The target was a bacterial N-acetyltransferase domain-containing protein.

Target sequence: MKSSKLKSLSRISTRSVYSGVAEVSIYIKQTERNKGIGKLLMSELIDLSEKNGFWTLQAGIFPENISSLKLHIKFGFREVGRREKLGKMNDQWRDDLLLERRSKLFN

Starting nanobody, numbered sequentially: EVQLVESGGGVVQPGGSLRLSCVASRIDFDDSVIAWYRQTPGNQRDWLATIIAEGGANYADSVKGRFTVSRDNAKNTVYLQMNSLRPEDTALYYCRDQIGGYWGQGTLVTVSS

Here is the predicted structure of the unmutated complex.
Amino acid sequence: MKSSKLKSLSRISTRSVYSGVAEVSIYIKQTERNKGIGKLLMSELIDLSEKNGFWTLQAGIFPENISSLKLHIKFGFREVGRREKLGKMNDQWRDDLLLERRSKLFN
Amino acid sequence: EVQLVESGGGVVQPGGSLRLSCVASRIDFDDSVIAWYRQTPGNQRDWLATIIAEGGANYADSVKGRFTVSRDNAKNTVYLQMNSLRPEDTALYYCRDQIGGYWGQGTLVTVSS
Repeated sequence: MKSSKLKSLSRISTRSVYSGVAEVSIYIKQTERNKGIGKLLMSELIDLSEKNGFWTLQAGIFPENISSLKLHIKFGFREVGRREKLGKMNDQWRDDLLLERRSKLFN
Repeated sequence: EVQLVESGGGVVQPGGSLRLSCVASRIDFDDSVIAWYRQTPGNQRDWLATIIAEGGANYADSVKGRFTVSRDNAKNTVYLQMNSLRPEDTALYYCRDQIGGYWGQGTLVTVSS
């Protein structure tokens, strides 16, 4: 059976100056949406990131993915920028919204 | 200003039970994500359990089956029911608003003969 939800947390760089910066992704199967699972997954990712010393999280989200965007904004991500035609999916160019969250634990 | 106030800590014998309360103010409690953590001296705060407004909850393996998180939205309160307590459960217990990142002040639980 394929998983109905996925989450990941990956360093963005091997350079020590960026050792506390990670990229996150959350995937929830369409049939599992609107059940609050995204909030649990995001909470778990934030906890894991803080436990592992990550002071900044980044996420790349398609602008059309409104539910993911709302979830990230709810948890304190801010839109940093829009990267034009960064991705290509099904033979169509897609912009990427770069979002970023600064942890309050690492001041 | 968001405030979280924990209560219900105290001294209990091994095998005993306690129920902690976390009263939250100035947050959107009906769309909240509240978690419980504990901390022993010299260590990071350890995550224990999380509950979302929809009622879903997750638990750390160390407390699964012994601890239950619940909520009463009419009272803006989250509870942590702790059963089968052990000396290693002795800690300062915190609740946290996971969305805003705000912490309570903590309530002390001591499990001792």

Every structure and binding outcome described here was computed, not measured.

The first mutant, I52S/Q98A/G100A/Y102W, had a predicted interface far less stable than that of the starting nanobody, our initial reference. Ile52 in CDR2 had packed on the target's Gly36 and Leu40, while in CDR3 Gln98 had hydrogen-bonded to Ser43 and the Gly100 backbone to Lys104, which Tyr102 only grazed. The mutant had no reliable placement, so no single swap could be blamed.

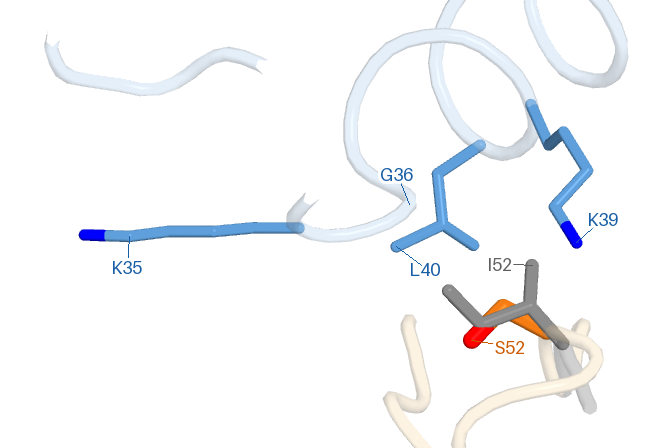
I52S on the earlier pose near target Gly36 and Leu40, with the old side chain gray, the new one orange and target residues blue. Dashes in these pictures mark polar contacts in a single prediction; the text counts only contacts that most of the models share.

I52R/Q98V likely made a much poorer binder than the reference, with no settled pose. Arginine put a long, charged chain where Ile52 had met the target's hydrophobic Leu40, and valine could not replace the Gln98 hydrogen bond. Either might have mattered.

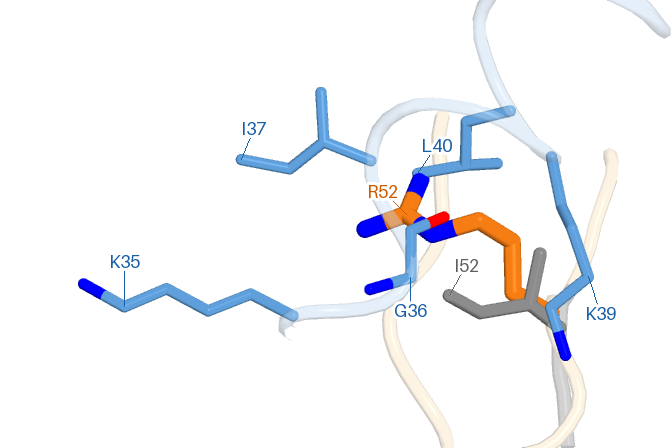
I52R on the earlier pose near target Gly36, Lys39 and Leu40.

Computationally, the nanobody carrying G101R bound far less favorably than the reference. Gly101 in CDR3 had made no steady contact, and the mutant could not be placed with confidence, so the contacts offered no explanation.

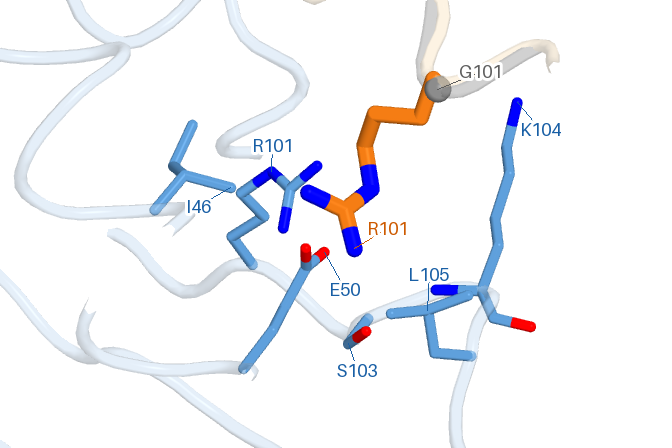
G101R on the earlier pose near target Ile46, Glu50 and Arg101.

D31E/E54T/G56M/R96Y sharply diminished predicted binding and left the pose uncertain. Asp31 in CDR1 had formed salt bridges with the target's Lys39 and Lys74, Glu54 with Lys39, and Arg96 with Glu50, while Gly56 just brushed Leu40. Neutralizing positions 54 and 96 plausibly spoiled the charge match.

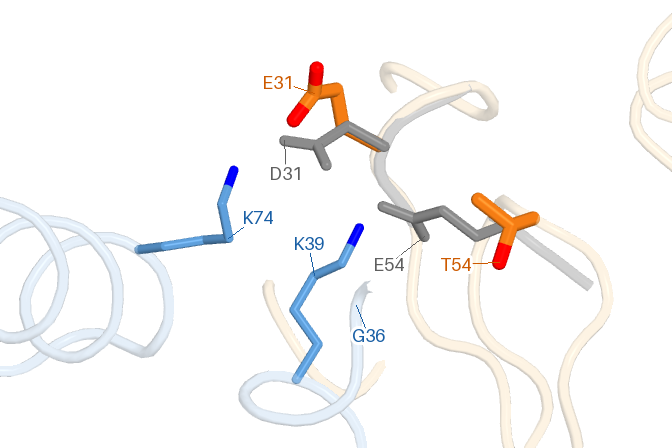
D31E and E54T on the earlier pose near target Lys39 and Lys74.

After D31V/G56I/N58A/G100Q, the modelled interface was far less stable, with no dependable pose. The swaps removed the Asp31 charge and the Asn58 side chain that had hydrogen-bonded to the target's Glu44, and replaced flexible glycines near Leu40 and Lys104. Their effects could not be separated.

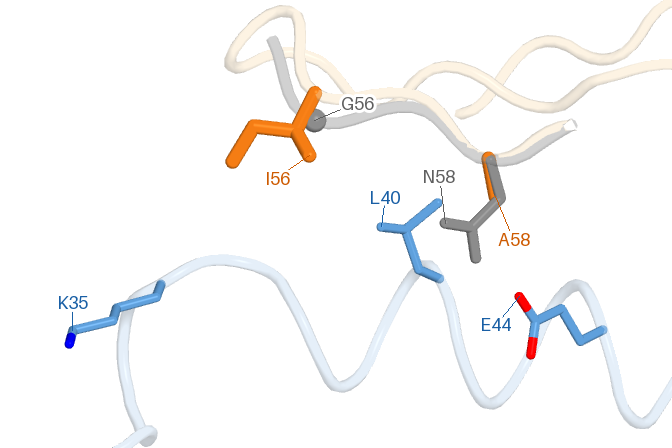
N58A and G56I on the earlier pose near target Lys35, Leu40 and Glu44.

I52V/N58A likely gave a better binder, and it became the reference. Val52 kept the packing on the target's Gly36 and Leu40 and added Lys39. Ala58 still touched Leu40 but gave up the hydrogen bond to Glu44, which was evidently dispensable here. The binder's Glu54 also gained packing on Gly36. Perhaps the smaller side chains together let CDR2 sit more snugly against the helix.

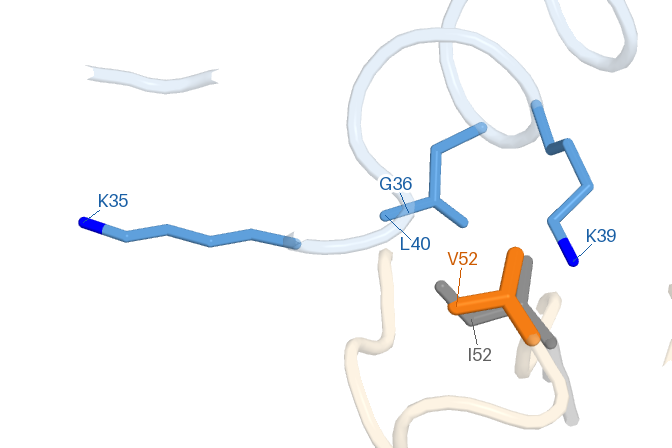
I52V near target Gly36, Lys39 and Leu40.

In the calculations, S32E/G56R/A58Y/R96T bound much less favorably than the reference and found no clear pose. Ser32 and Gly56 had lacked steady contacts. Tyrosine may have crowded the spot where Ala58 met the target's Leu40, and threonine could not replace the Arg96 salt bridge to Glu50.

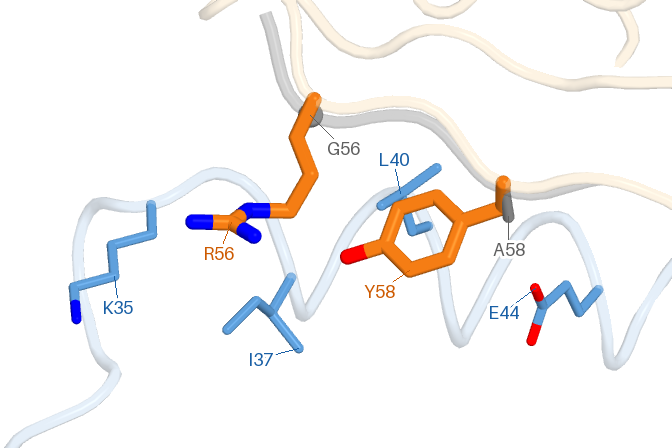
A58Y and G56R on the earlier pose near target Lys35, Leu40 and Glu44.

E54F alone greatly weakened predicted binding. Glu54 had packed on the target's Lys35 and Gly36 and formed a salt bridge with Lys39. The mutant adopted a different pose, with Phe54 against the target's Trp55, suggesting that the carboxylate had helped hold CDR2 at its site.

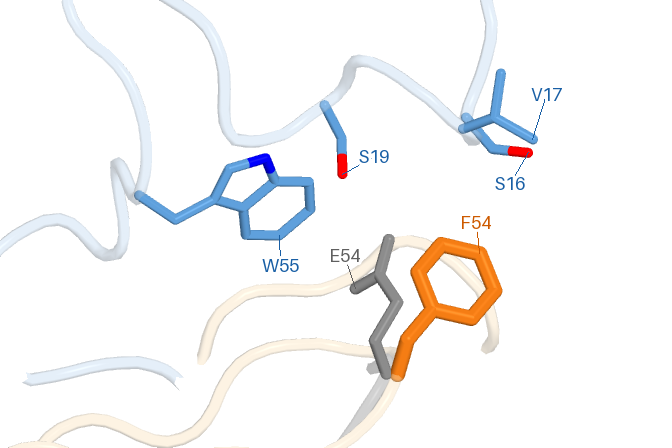
E54F, with the old binder laid onto the new pose, near target Ser16, Val17, Ser19 and Trp55.

The interface after G56W/I99W was predicted to be far less stable, and no pose was convincing. Gly56 had made no steady contact, whereas Ile99 in CDR3 had packed on the target's Lys74 and Phe75. Tryptophan may have been too bulky at either position.

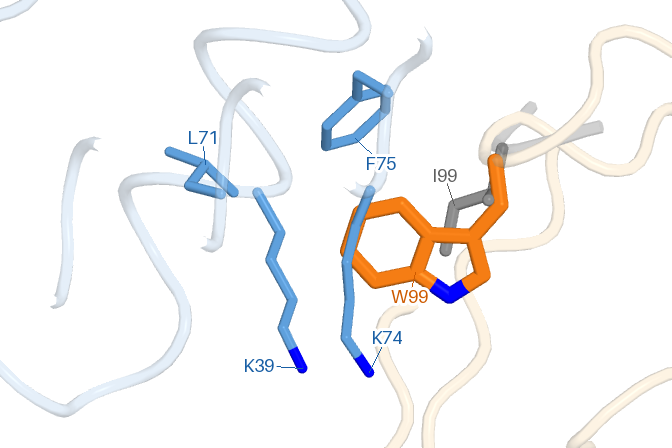
I99W near target Lys39, Leu71, Lys74 and Phe75.

G101R, now on the I52V/N58A background, likely produced a better binder and was carried forward. Where glycine had offered no steady contact, the binder's Arg101 packed on the target's Ile46 and formed salt bridges with Asp47 and Glu50. These apparently outweighed the nearby positive charge of the target's own Arg101 and the loss of the Gly100 backbone bond to Lys104. The same swap had fared very badly in the starting nanobody, so its value seemed to depend on the CDR2 changes, though the contacts did not show why.

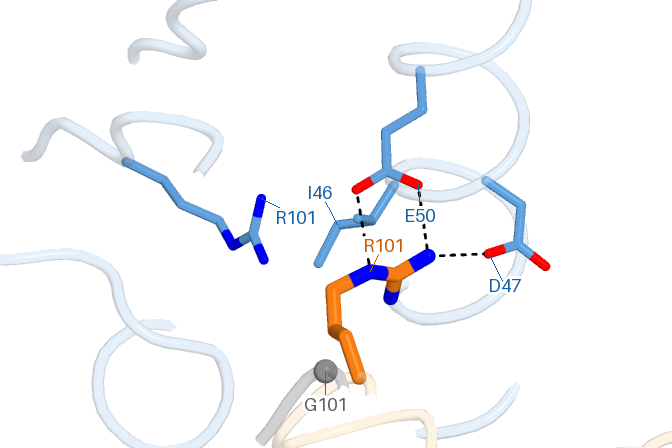
G101R near target Ile46, Asp47, Glu50 and Arg101.

Computed binding for I34M/V52T/G56N/R101G fell far below the reference, and the pose shifted. Position 34 stayed out of steady contact. Thr52 kept only the target's Leu40 from the valine's packing, while Asn56 hydrogen-bonded to the Lys35 backbone. The salt bridges from position 101 vanished, and the binder's Arg96 and Gln98 lost their hold on Asp47. Weakening both loops at once probably explained the drop.

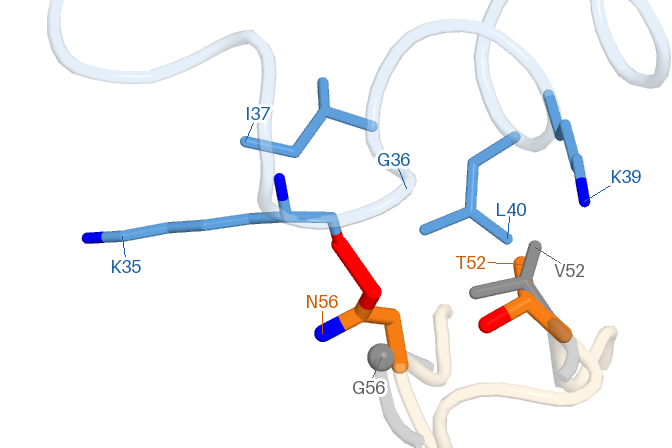
V52T and G56N near target Lys35, Gly36, Lys39 and Leu40.

A53P/G56I/I99V/G100N enhanced predicted binding and became the reference. Pro53 packed on the target's Lys39, which alanine had only grazed, and Ile56 covered Gly36, Ile37 and Leu40, where glycine had scarcely reached. Val99 kept the packing on Lys74 and Phe75, and Asn100 made no steady contact. The binder's Asp31 lost its salt bridge to Lys39 but gained a backbone hydrogen bond with Lys74, and Glu54 added packing on Lys39. Broader CDR2 packing was a plausible cause, though no swap was isolated.

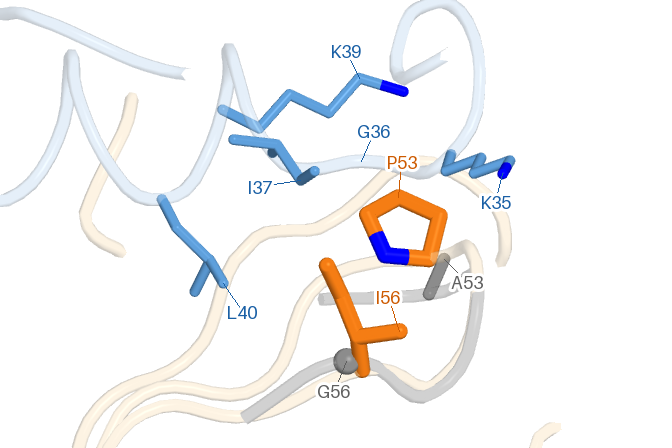
G56I and A53P near target Gly36, Ile37, Lys39 and Leu40.

With I56T, the modelled interface was about as stable as before, and the reference kept Ile56. Threonine still packed on the target's Leu40 and traded the Gly36 and Ile37 contacts for a hydrogen bond to the Lys35 backbone. The position apparently accepted either a polar or a nonpolar beta-branched residue.

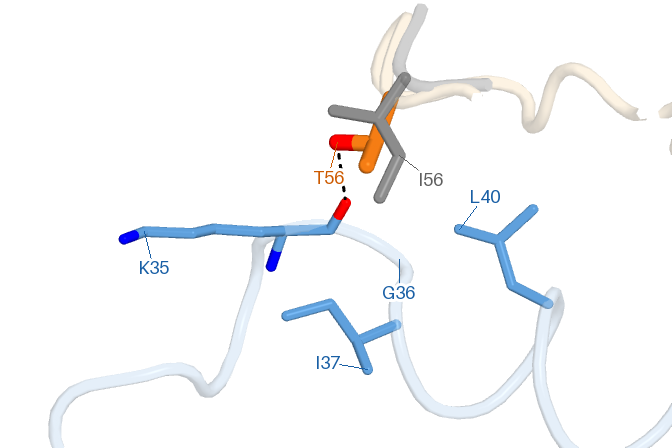
I56T near target Lys35, Gly36, Ile37 and Leu40.

V52T/P53A/I56S/R101G was likely a much poorer binder than the reference. The pose changed, and the mutated residues lost both the CDR2 packing around the target's Lys39 and Leu40 and the salt bridges to Asp47 and Glu50. Thr52 instead lay on the target's Gly53 and Trp55, Ser56 skimmed Phe106, and Ala53 and Gly101 touched nothing consistently. Too little may have remained to anchor the original pose.

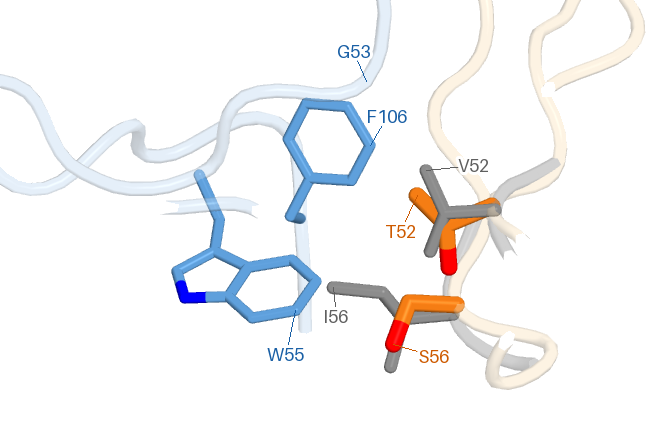
V52T and I56S, with the old binder laid onto the new pose, near target Gly53, Trp55 and Phe106.

Computationally, R101G alone bound less favorably than the reference. Its salt bridges to the target's Asp47 and Glu50 disappeared, as did the Arg96 salt bridge and Gln98 hydrogen bond to Asp47. New packing of the binder's Val33 on Phe75 did not compensate. The arginine therefore seemed to support its neighbors' contacts as well as making its own.

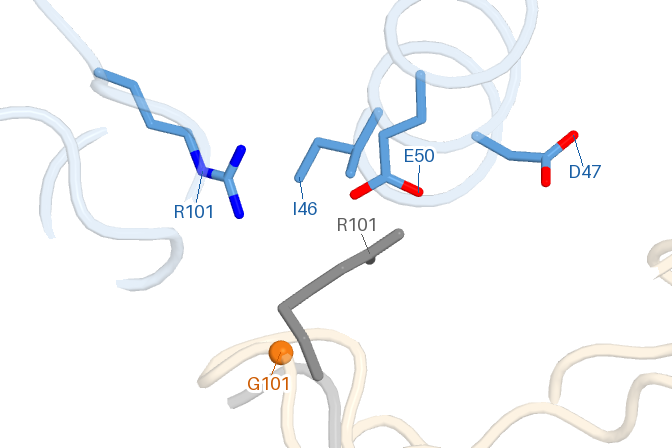
R101G near target Ile46, Asp47, Glu50 and Arg101.

E54Y/I56Y/R96Y/R101H greatly diminished predicted binding, and the mutant could not be positioned reliably. Aromatic rings replaced the acid facing the target's Lys39, the isoleucine on Leu40 and both arginines facing Asp47 and Glu50. Tyrosine is neutral and histidine mostly so, making lost charge pairing a likely contributor.

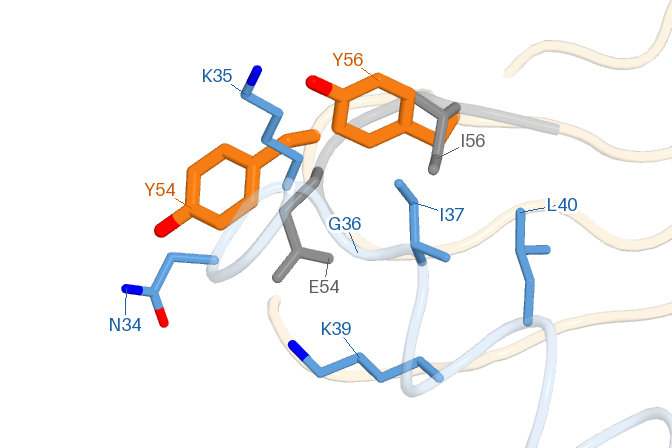
E54Y and I56Y on the earlier pose near target Lys35, Gly36, Lys39 and Leu40.

The best design overall carried I52V/A53P/G56I/N58A/I99V/G100N/G101R. It had a confidently modelled interface and was predicted to bind far better than the starting nanobody.

Final sequence: EVQLVESGGGVVQPGGSLRLSCVASRIDFDDSVIAWYRQTPGNQRDWLATIVPEGIAAYADSVKGRFTVSRDNAKNTVYLQMNSLRPEDTALYYCRDQVNRYWGQGTLVTVSS

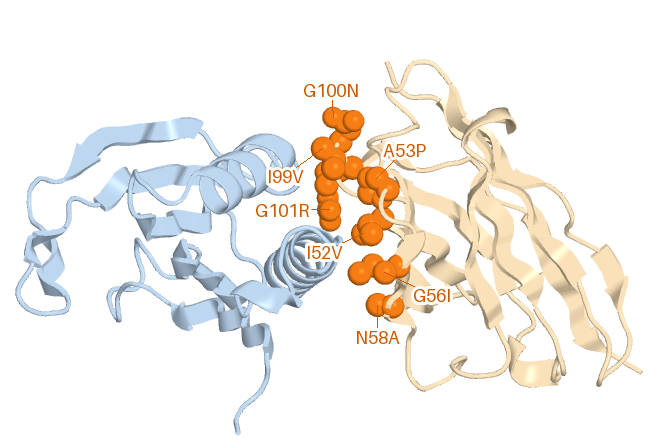
The final complex, with the target pale blue, the binder pale orange and the side chains that differ from the start as orange spheres.

The predictions favored a binder that followed the chemistry along the target helix from Ile37 to Glu50. Around Gly36, Lys39 and Leu40, they preferred compact packing from the binder's Val33, Thr50, Val52, Pro53 and Ala58, with isoleucine or threonine at 56. The target's Lys39 and Lys74 were matched by the acids Glu54 and Asp31, and its Lys74 and Phe75 by a modest aliphatic residue at 99. The acidic Asp47 and Glu50 favored arginines at 96 and 101, the latter only once CDR2 had been changed, supported by hydrogen bonds from Tyr37 to Asp47 and from Gln98 to Ser43 and Asp47.

The clearest swaps to avoid, by these predictions, were phenylalanine for Glu54 and a return to glycine at 101. Polar residues at 52, bulky ones at 56, 58 or 99, and the loss of Asp31, Arg96 or Gln98 also went with much poorer predicted binding, but only in combined mutants, so those warnings were less certain.